The surface that the binder covered on the toxin PasT had two neighbouring parts: a largely hydrophobic helical stretch with charged residues near its ends, and a short loop with flanking strands that presented a tyrosine, a histidine, a glycine and a leucine. A 64-residue minibinder lay across both with its two helices.

Target sequence: MPTVRKSVIVARPAEALFALVDDVEQYPSFLPWCSGATLIERTPTITQGRIEIDYHGLKSHVATINRKEPPEWMHLDFTEGPFERFHGHWHFTPLGADGCRVEFALDYAFDSKAIELVLGPVFGHIAETLVDRFVARAEAQNP

Starting binder: MSDDDRRLDRFRRALAEAYEQLAPYIAALRAESEGDDSREHREDLAILERSERRVARALRRLEQ

All structures and binding effects here were predicted by a model, and none is an experimental finding. Each step mutated the incumbent, the best design up to that point, beginning with the starting binder. Mutated residues always belong to the binder.

## Step 1: L15->A + D44->N + L48->M

L15 rested on target A114, D44 hydrogen-bonded to target Y55 and H56, and L48 lay against that pair and target L58. The mutations were evaluated for their effect on binding, and the prediction was unfavorable. The variant could not be placed reliably, so contacts offered no explanation.

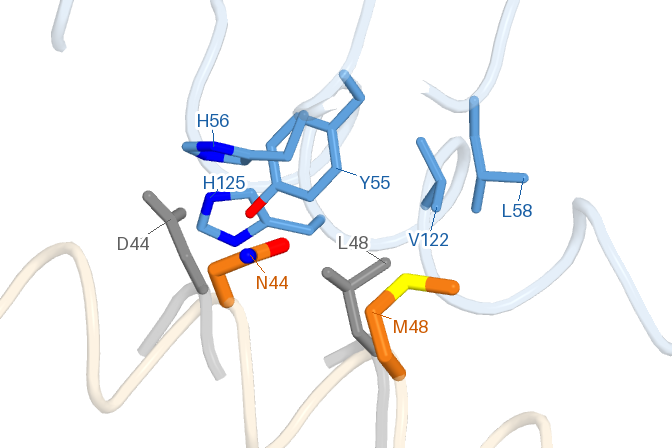
L48->M and D44->N near target Y55, H56 and L58, with old side chains gray, new ones orange and target residues blue. Here and below, any dashes link polar atoms that lie close in one sampled model; the description keeps to bonds found in a majority of the models.

## Step 2: D44->T + R54->G + A58->G

D44 bonded to target Y55 and H56. R54 formed a salt bridge with target E116, bonded to the backbone of E116 and L117, and lay across L117 and P121. A58 grazed target L117. Checked in silico, the set looked like a downgrade. No dependable complex emerged, and two flexible glycines may have loosened helix 2.

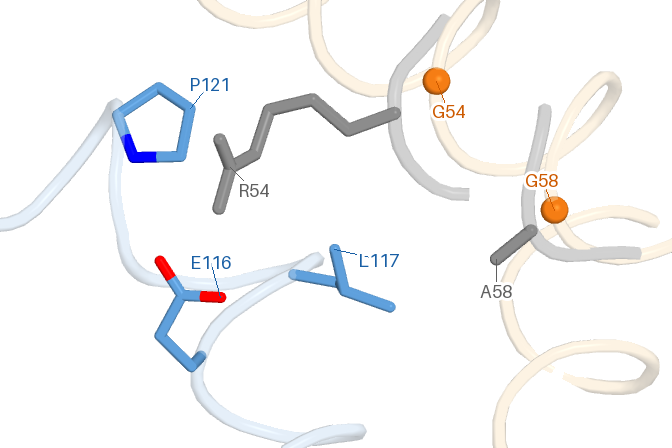
R54->G and A58->G, overlaid on the earlier pose, near target E116, L117 and P121.

## Step 3: F11->D + R50->F

F11 covered target K113 and A114, while R50 leaned on target P121. The prediction: a worse binder. Its placement was uncertain, though a short, charged aspartate would be a poor substitute for a ring's nonpolar surface.

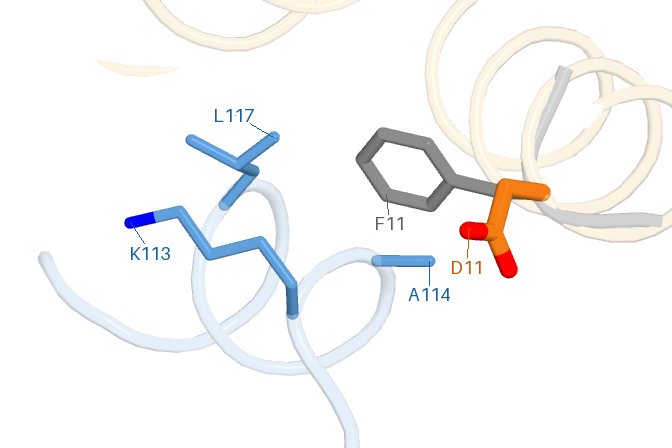
F11->D, overlaid on the earlier pose, near target K113, A114 and L117.

## Step 4: Y25->I + R61->E

Y25 sat against target H56 and G57, and R61 had no lasting contact. Predicted binding went up sharply, and this design became the incumbent. I25 kept both contacts and added target L58, although binder I47 lost target Y55 and binder L48 lost target L58. A compact aliphatic group may fit this loop better than tyrosine. E61 still had no steady partner, but a contribution through charge could not be excluded.

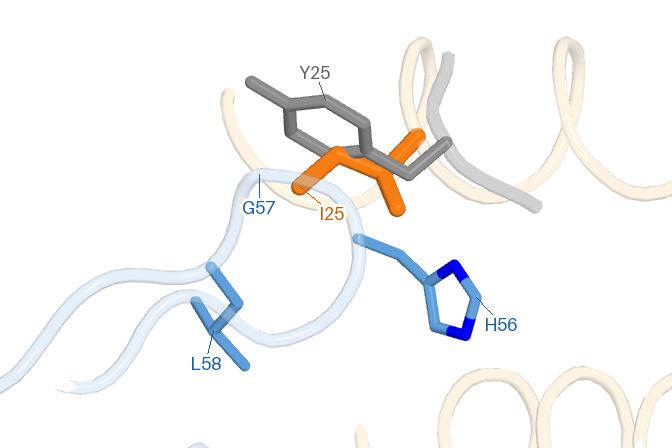
Y25->I beside target H56, G57 and L58.

## Step 5: E40->I + E43->F + R54->E

E40 paired with target R133, E43 brushed target H125, and R54 paired with target E116. What the mutations produced in the model was much weaker binding. F43 settled on H125, but both salt bridges and the backbone bonds from position 54 disappeared. E54 kept only target L117 and probably repelled E116.

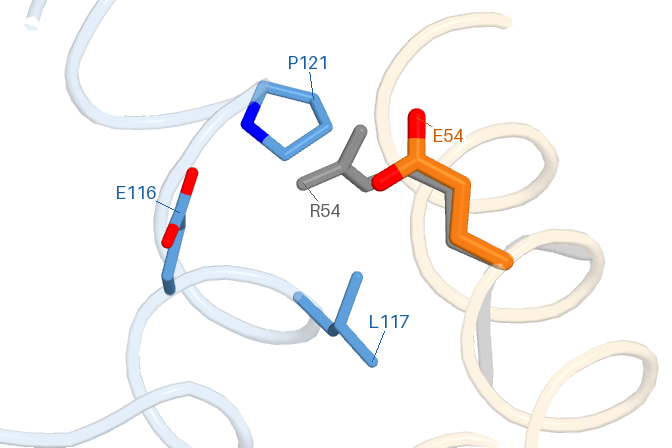
R54->E beside target E116, L117 and P121.

## Step 6: F11->I + A18->F + D44->T

F11 covered target K113 and A114, A18 skimmed target V118, and D44 bonded to target Y55 and H56. With these mutations in place, the design was expected to bind far worse. F18 reached V118, but I11 lost its contacts, T44 made neither hydrogen bond, and packing around the target loop thinned. Those losses likely outweighed the gain.

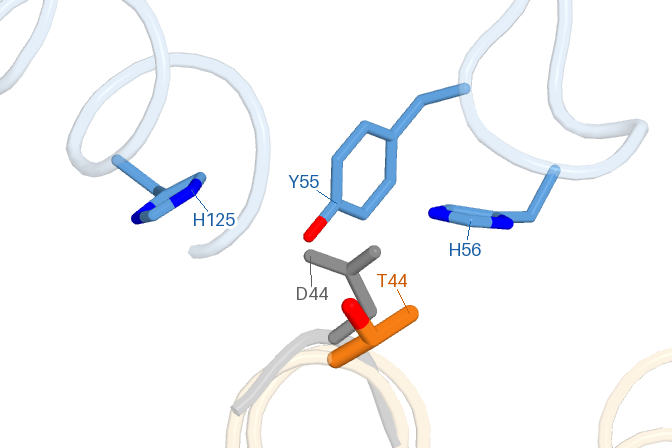
D44->T beside target Y55, H56 and H125.

## Step 7: D44->N + V55->L + A58->Y

D44 held target Y55 and H56, binder V55 met target L117 and V118, and binder A58 just reached L117. On evaluation, the computed call was strongly unfavorable. The model found no trustworthy arrangement. Losing the aspartate's charge and crowding L117 were both possible causes.

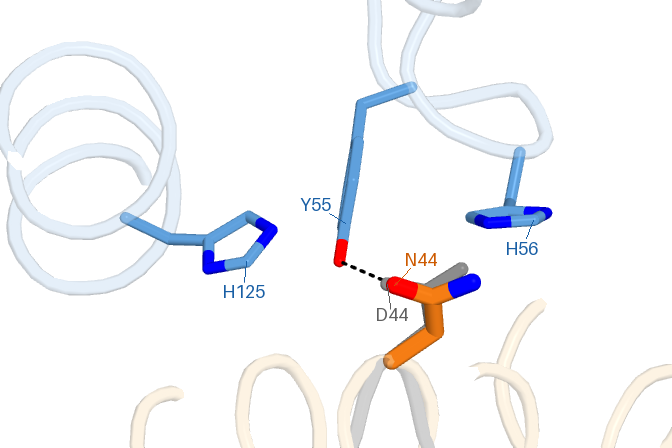
D44->N beside target Y55, H56 and H125.

## Step 8: R50->F + R54->E

Both arginines touched target P121, and R54 also engaged target E116 and L117. A computational check pointed to a downgrade. F50 stayed on P121, but E54 kept only a faint contact with L117, and binder V55 left target V118. As in step 5, an acid near E116 was the likely liability.

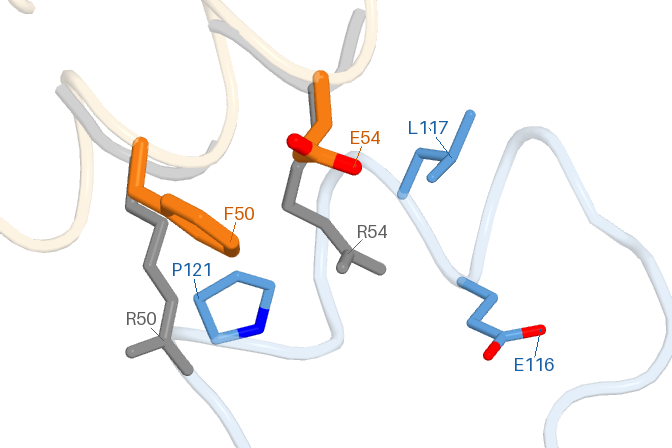
R54->E and R50->F near target E116, L117 and P121.

## Step 9: L29->T + S51->V

L29 lay on target H56, and S51 hydrogen-bonded to the backbone of target V118. The modelled result: a worse binder. T29 scarcely reached H56, while V51 touched target V118 and P121 but had no hydroxyl to offer. Extra packing elsewhere apparently did not repay these losses.

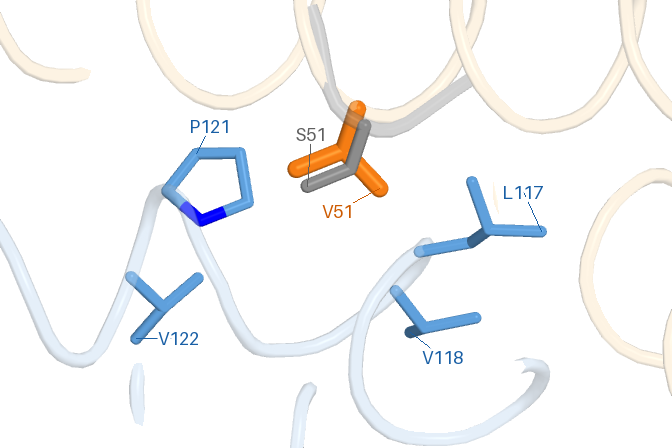
S51->V among target L117, V118, P121 and V122.

## Step 10: L15->R + L22->K + L48->Y

L15 met target A114, L22 met target L58, and L48 met target Y55 and H56. Predicted binding went down steeply, and no reliable pose remained. Two charges and a bulky ring probably disrupted the binder's hydrophobic face.

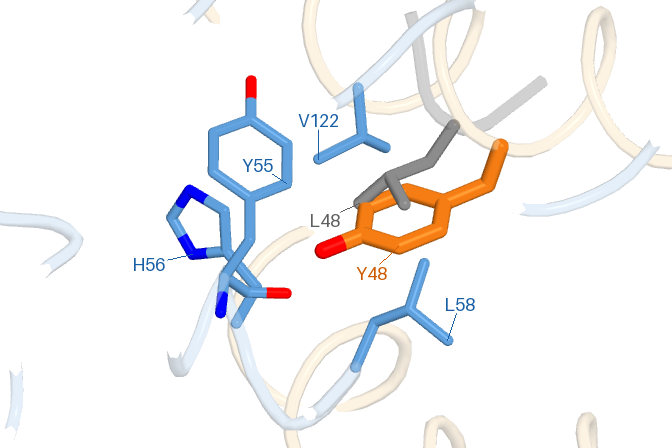
L48->Y, overlaid on the earlier pose, near target Y55, H56 and L58.

## Step 11: A28->R + I47->T + A58->E

A28 had no steady partner, I47 lay against target P121, V122 and H125, and A58 grazed target L117. What this set produced was tighter predicted binding, and it was carried forward in the new incumbent.

R28 hydrogen-bonded to the backbone of target H56, while E58 formed a salt bridge with target K113 and rested on L117. T47 kept P121 and V122 and exchanged H125 for target Y55. Binder E43 picked up H125, and binder L22 lost target L58. Longer side chains reaching polar partners plausibly helped, but no mutation was tested alone.

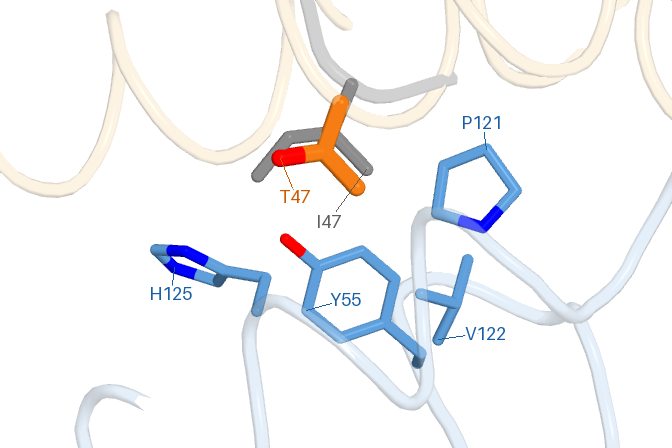
I47->T among target Y55, P121, V122 and H125.

## Step 12: I25->Q + R54->M

I25 spanned target H56, G57 and L58, and R54 bonded to target E116 and L117. With both replaced, the design was predicted to bind much worse. Q25 kept only H56, and binder R28 lost its backbone bond. M54 lay on target L117 and P121 without polar bonds. A polar glutamine may have unsettled the grip on the loop, though the two effects were not separated.

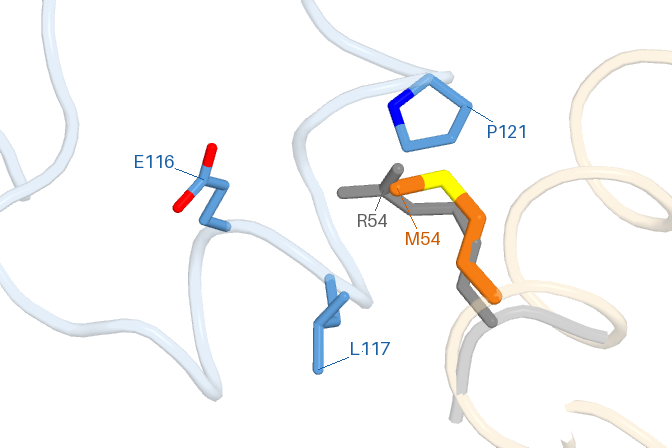
R54->M beside target E116, L117 and P121.

## Step 13: F11->V + Q21->M + E40->I

F11 covered target K113 and A114, Q21 brushed target G57 and L58, and E40 paired with target R133. The model's assessment was strongly unfavorable. M21 settled against L58, but V11 and I40 both lost hold of the target. Beta-branched residues at these two positions seemed unable to replace the ring's reach or the acid's charge.

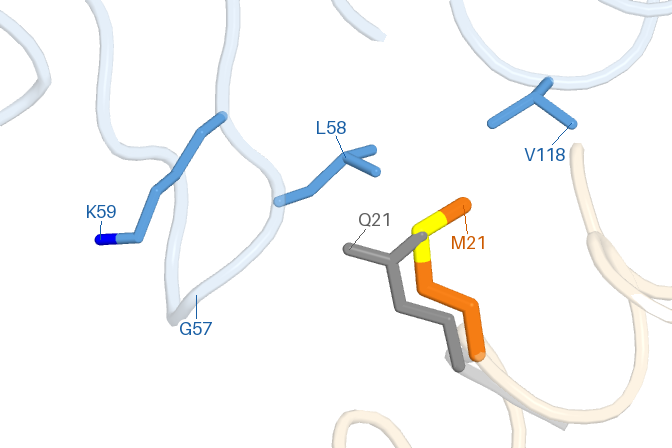
Q21->M near target G57, L58, K59 and V118.

## Step 14: R28->A + S51->F + R54->Y

All three original residues bonded to the target backbone: R28 at H56, S51 at V118, and R54 at E116 and L117. In silico, this looked like a severe downgrade. The binding geometry was unresolved, but phenylalanine may have been too large for the serine's place.

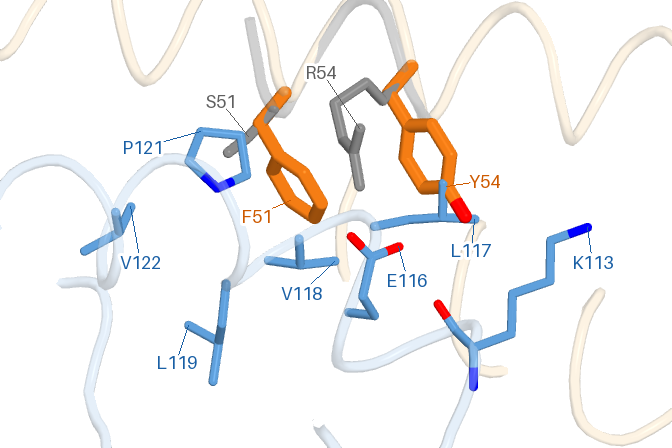
R54->Y and S51->F, overlaid on the earlier pose, near target E116, L117, V118 and P121.

## Step 15: L29->S + D44->N

L29 touched target H56, and D44 bonded to target Y55 and H56. The computed verdict: a far worse binder. N44 retained both hydrogen bonds, yet binder positions 25, 29 and 48 all lost their packing against H56. The histidine seemed to need nonpolar cover, and the aspartate's charge may also have mattered.

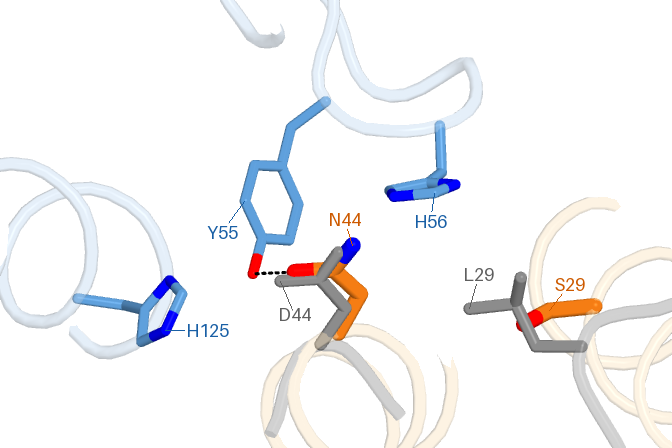
D44->N and L29->S near target Y55, H56 and H125.

## Step 16: F11->L + Q21->K + R54->L

F11 covered target K113 and A114, Q21 skimmed target G57 and L58, and R54 bonded to target E116 and L117. Predicted binding stayed about level, so the incumbent remained. L11 preserved the ring's contacts, K21 met target L58, and binder A18 gained target V118. L54 lost the polar bonds but lay on target L117 and P121, suggesting that much of the arginine's value came from its aliphatic stem.

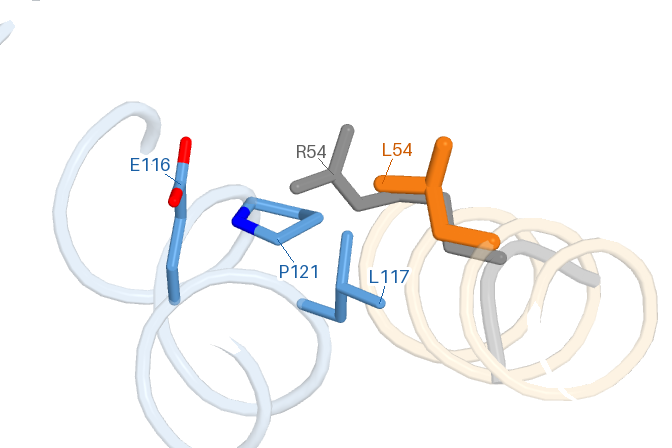
R54->L beside target E116, L117 and P121.

## Step 17: A16->Q + A23->T

Neither alanine in helix 1 had a persistent target contact. The pair produced essentially unaltered binding in the model and was not kept. Q16 and T23 also stayed off the interface, which probably explained the tolerance.

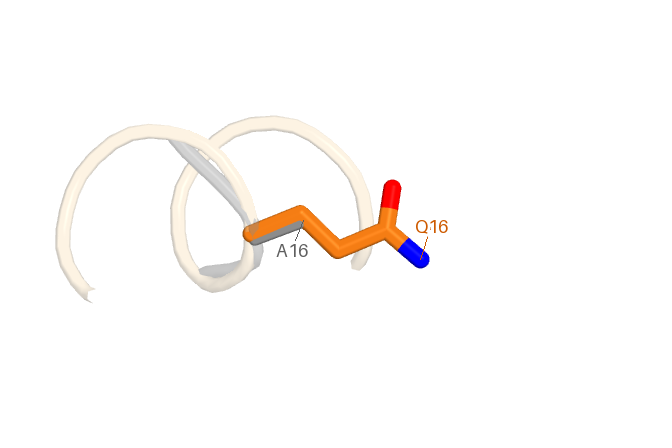
A16->Q, with no target residue close enough to be drawn.

## Step 18: R50->E + R54->L

R50 leaned on target P121, and R54 engaged target E116, L117 and P121. With the pair in place, the design was expected to bind about the same, and the incumbent stood. E50 kept P121, L54 kept L117 and P121, and binder A18 again gained target V118. The E116 salt bridge seemed dispensable, which made I25->Q the likelier cause of the loss in step 12.

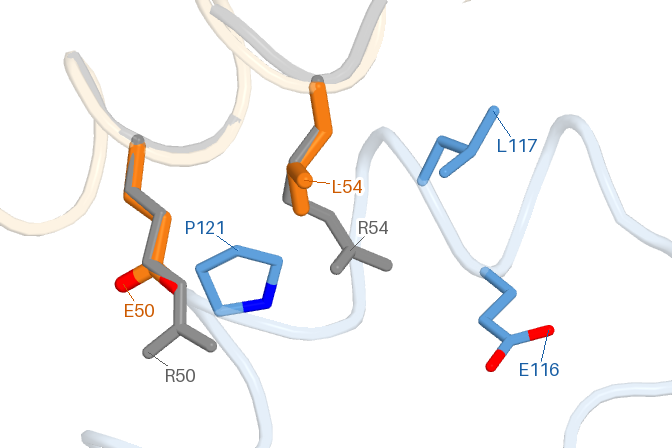
R54->L and R50->E near target E116, L117 and P121.

## Step 19: I25->L + S51->Y + V55->L

I25 spanned target H56 to L58, S51 bonded to target V118, and binder V55 met target L117 and V118. Evaluated for binding, the set drew a strongly unfavorable prediction. No convincing complex was obtained. As in step 14, a ring at position 51 may have forced the surfaces apart.

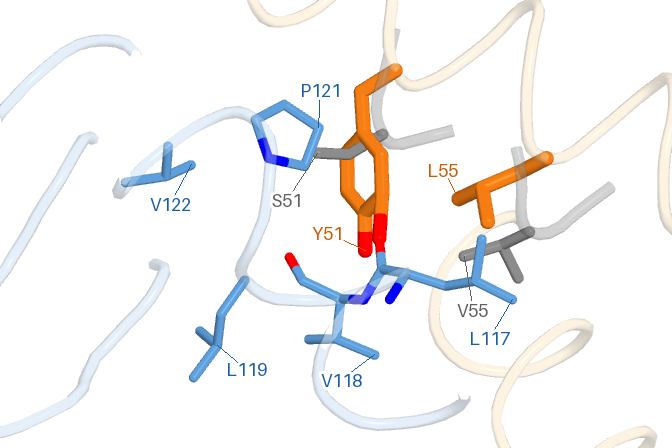
S51->Y and V55->L near target L117, V118, P121 and V122.

## The resulting design and the target's preferences

The best design was the incumbent from step 11, carrying Y25->I + A28->R + I47->T + A58->E + R61->E. It was predicted to bind far better than the start, and its interface was modelled with confidence.

Final binder: MSDDDRRLDRFRRALAEAYEQLAPIIARLRAESEGDDSREHREDLATLERSERRVARELRELEQ

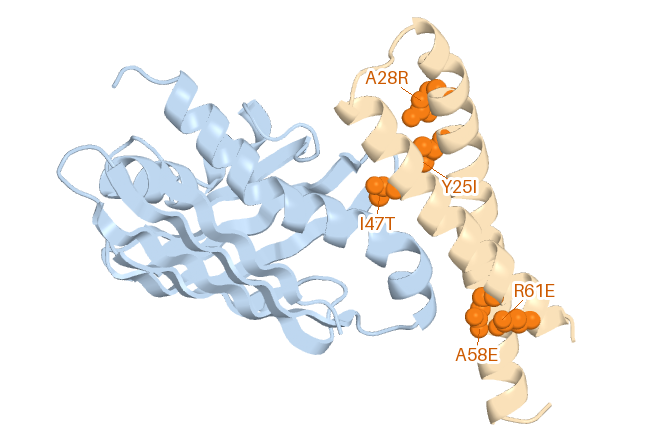
The whole final complex, with the target pale blue, the binder pale orange and side chains that differ from the start as orange spheres.

Because mutations always came in groups, preferences at single positions remained inferences. Around target Y55 to L58, the predictions favored nonpolar cover from binder I25, L29 and L48, together with hydrogen bonds from D44 and R28. Along the target's helical stretch, they favored phenylalanine or leucine at binder position 11, threonine at 47, a small hydrogen-bond donor at 51, arginine or leucine at 54, and valine at 55. Binder glutamates at 40 and 58 complemented target R133 and K113.

The predictions disfavored designs that replaced D44 or E40, shortened L29, or put glutamine at 25, a ring at 51, an acid at 54, or aspartate or a beta-branched residue at 11. Binder positions 16 and 23 tolerated change, and 50 accepted glutamate. Overall, the model preferred a close-fitting hydrophobic face, with polar groups placed where the target offered a partner.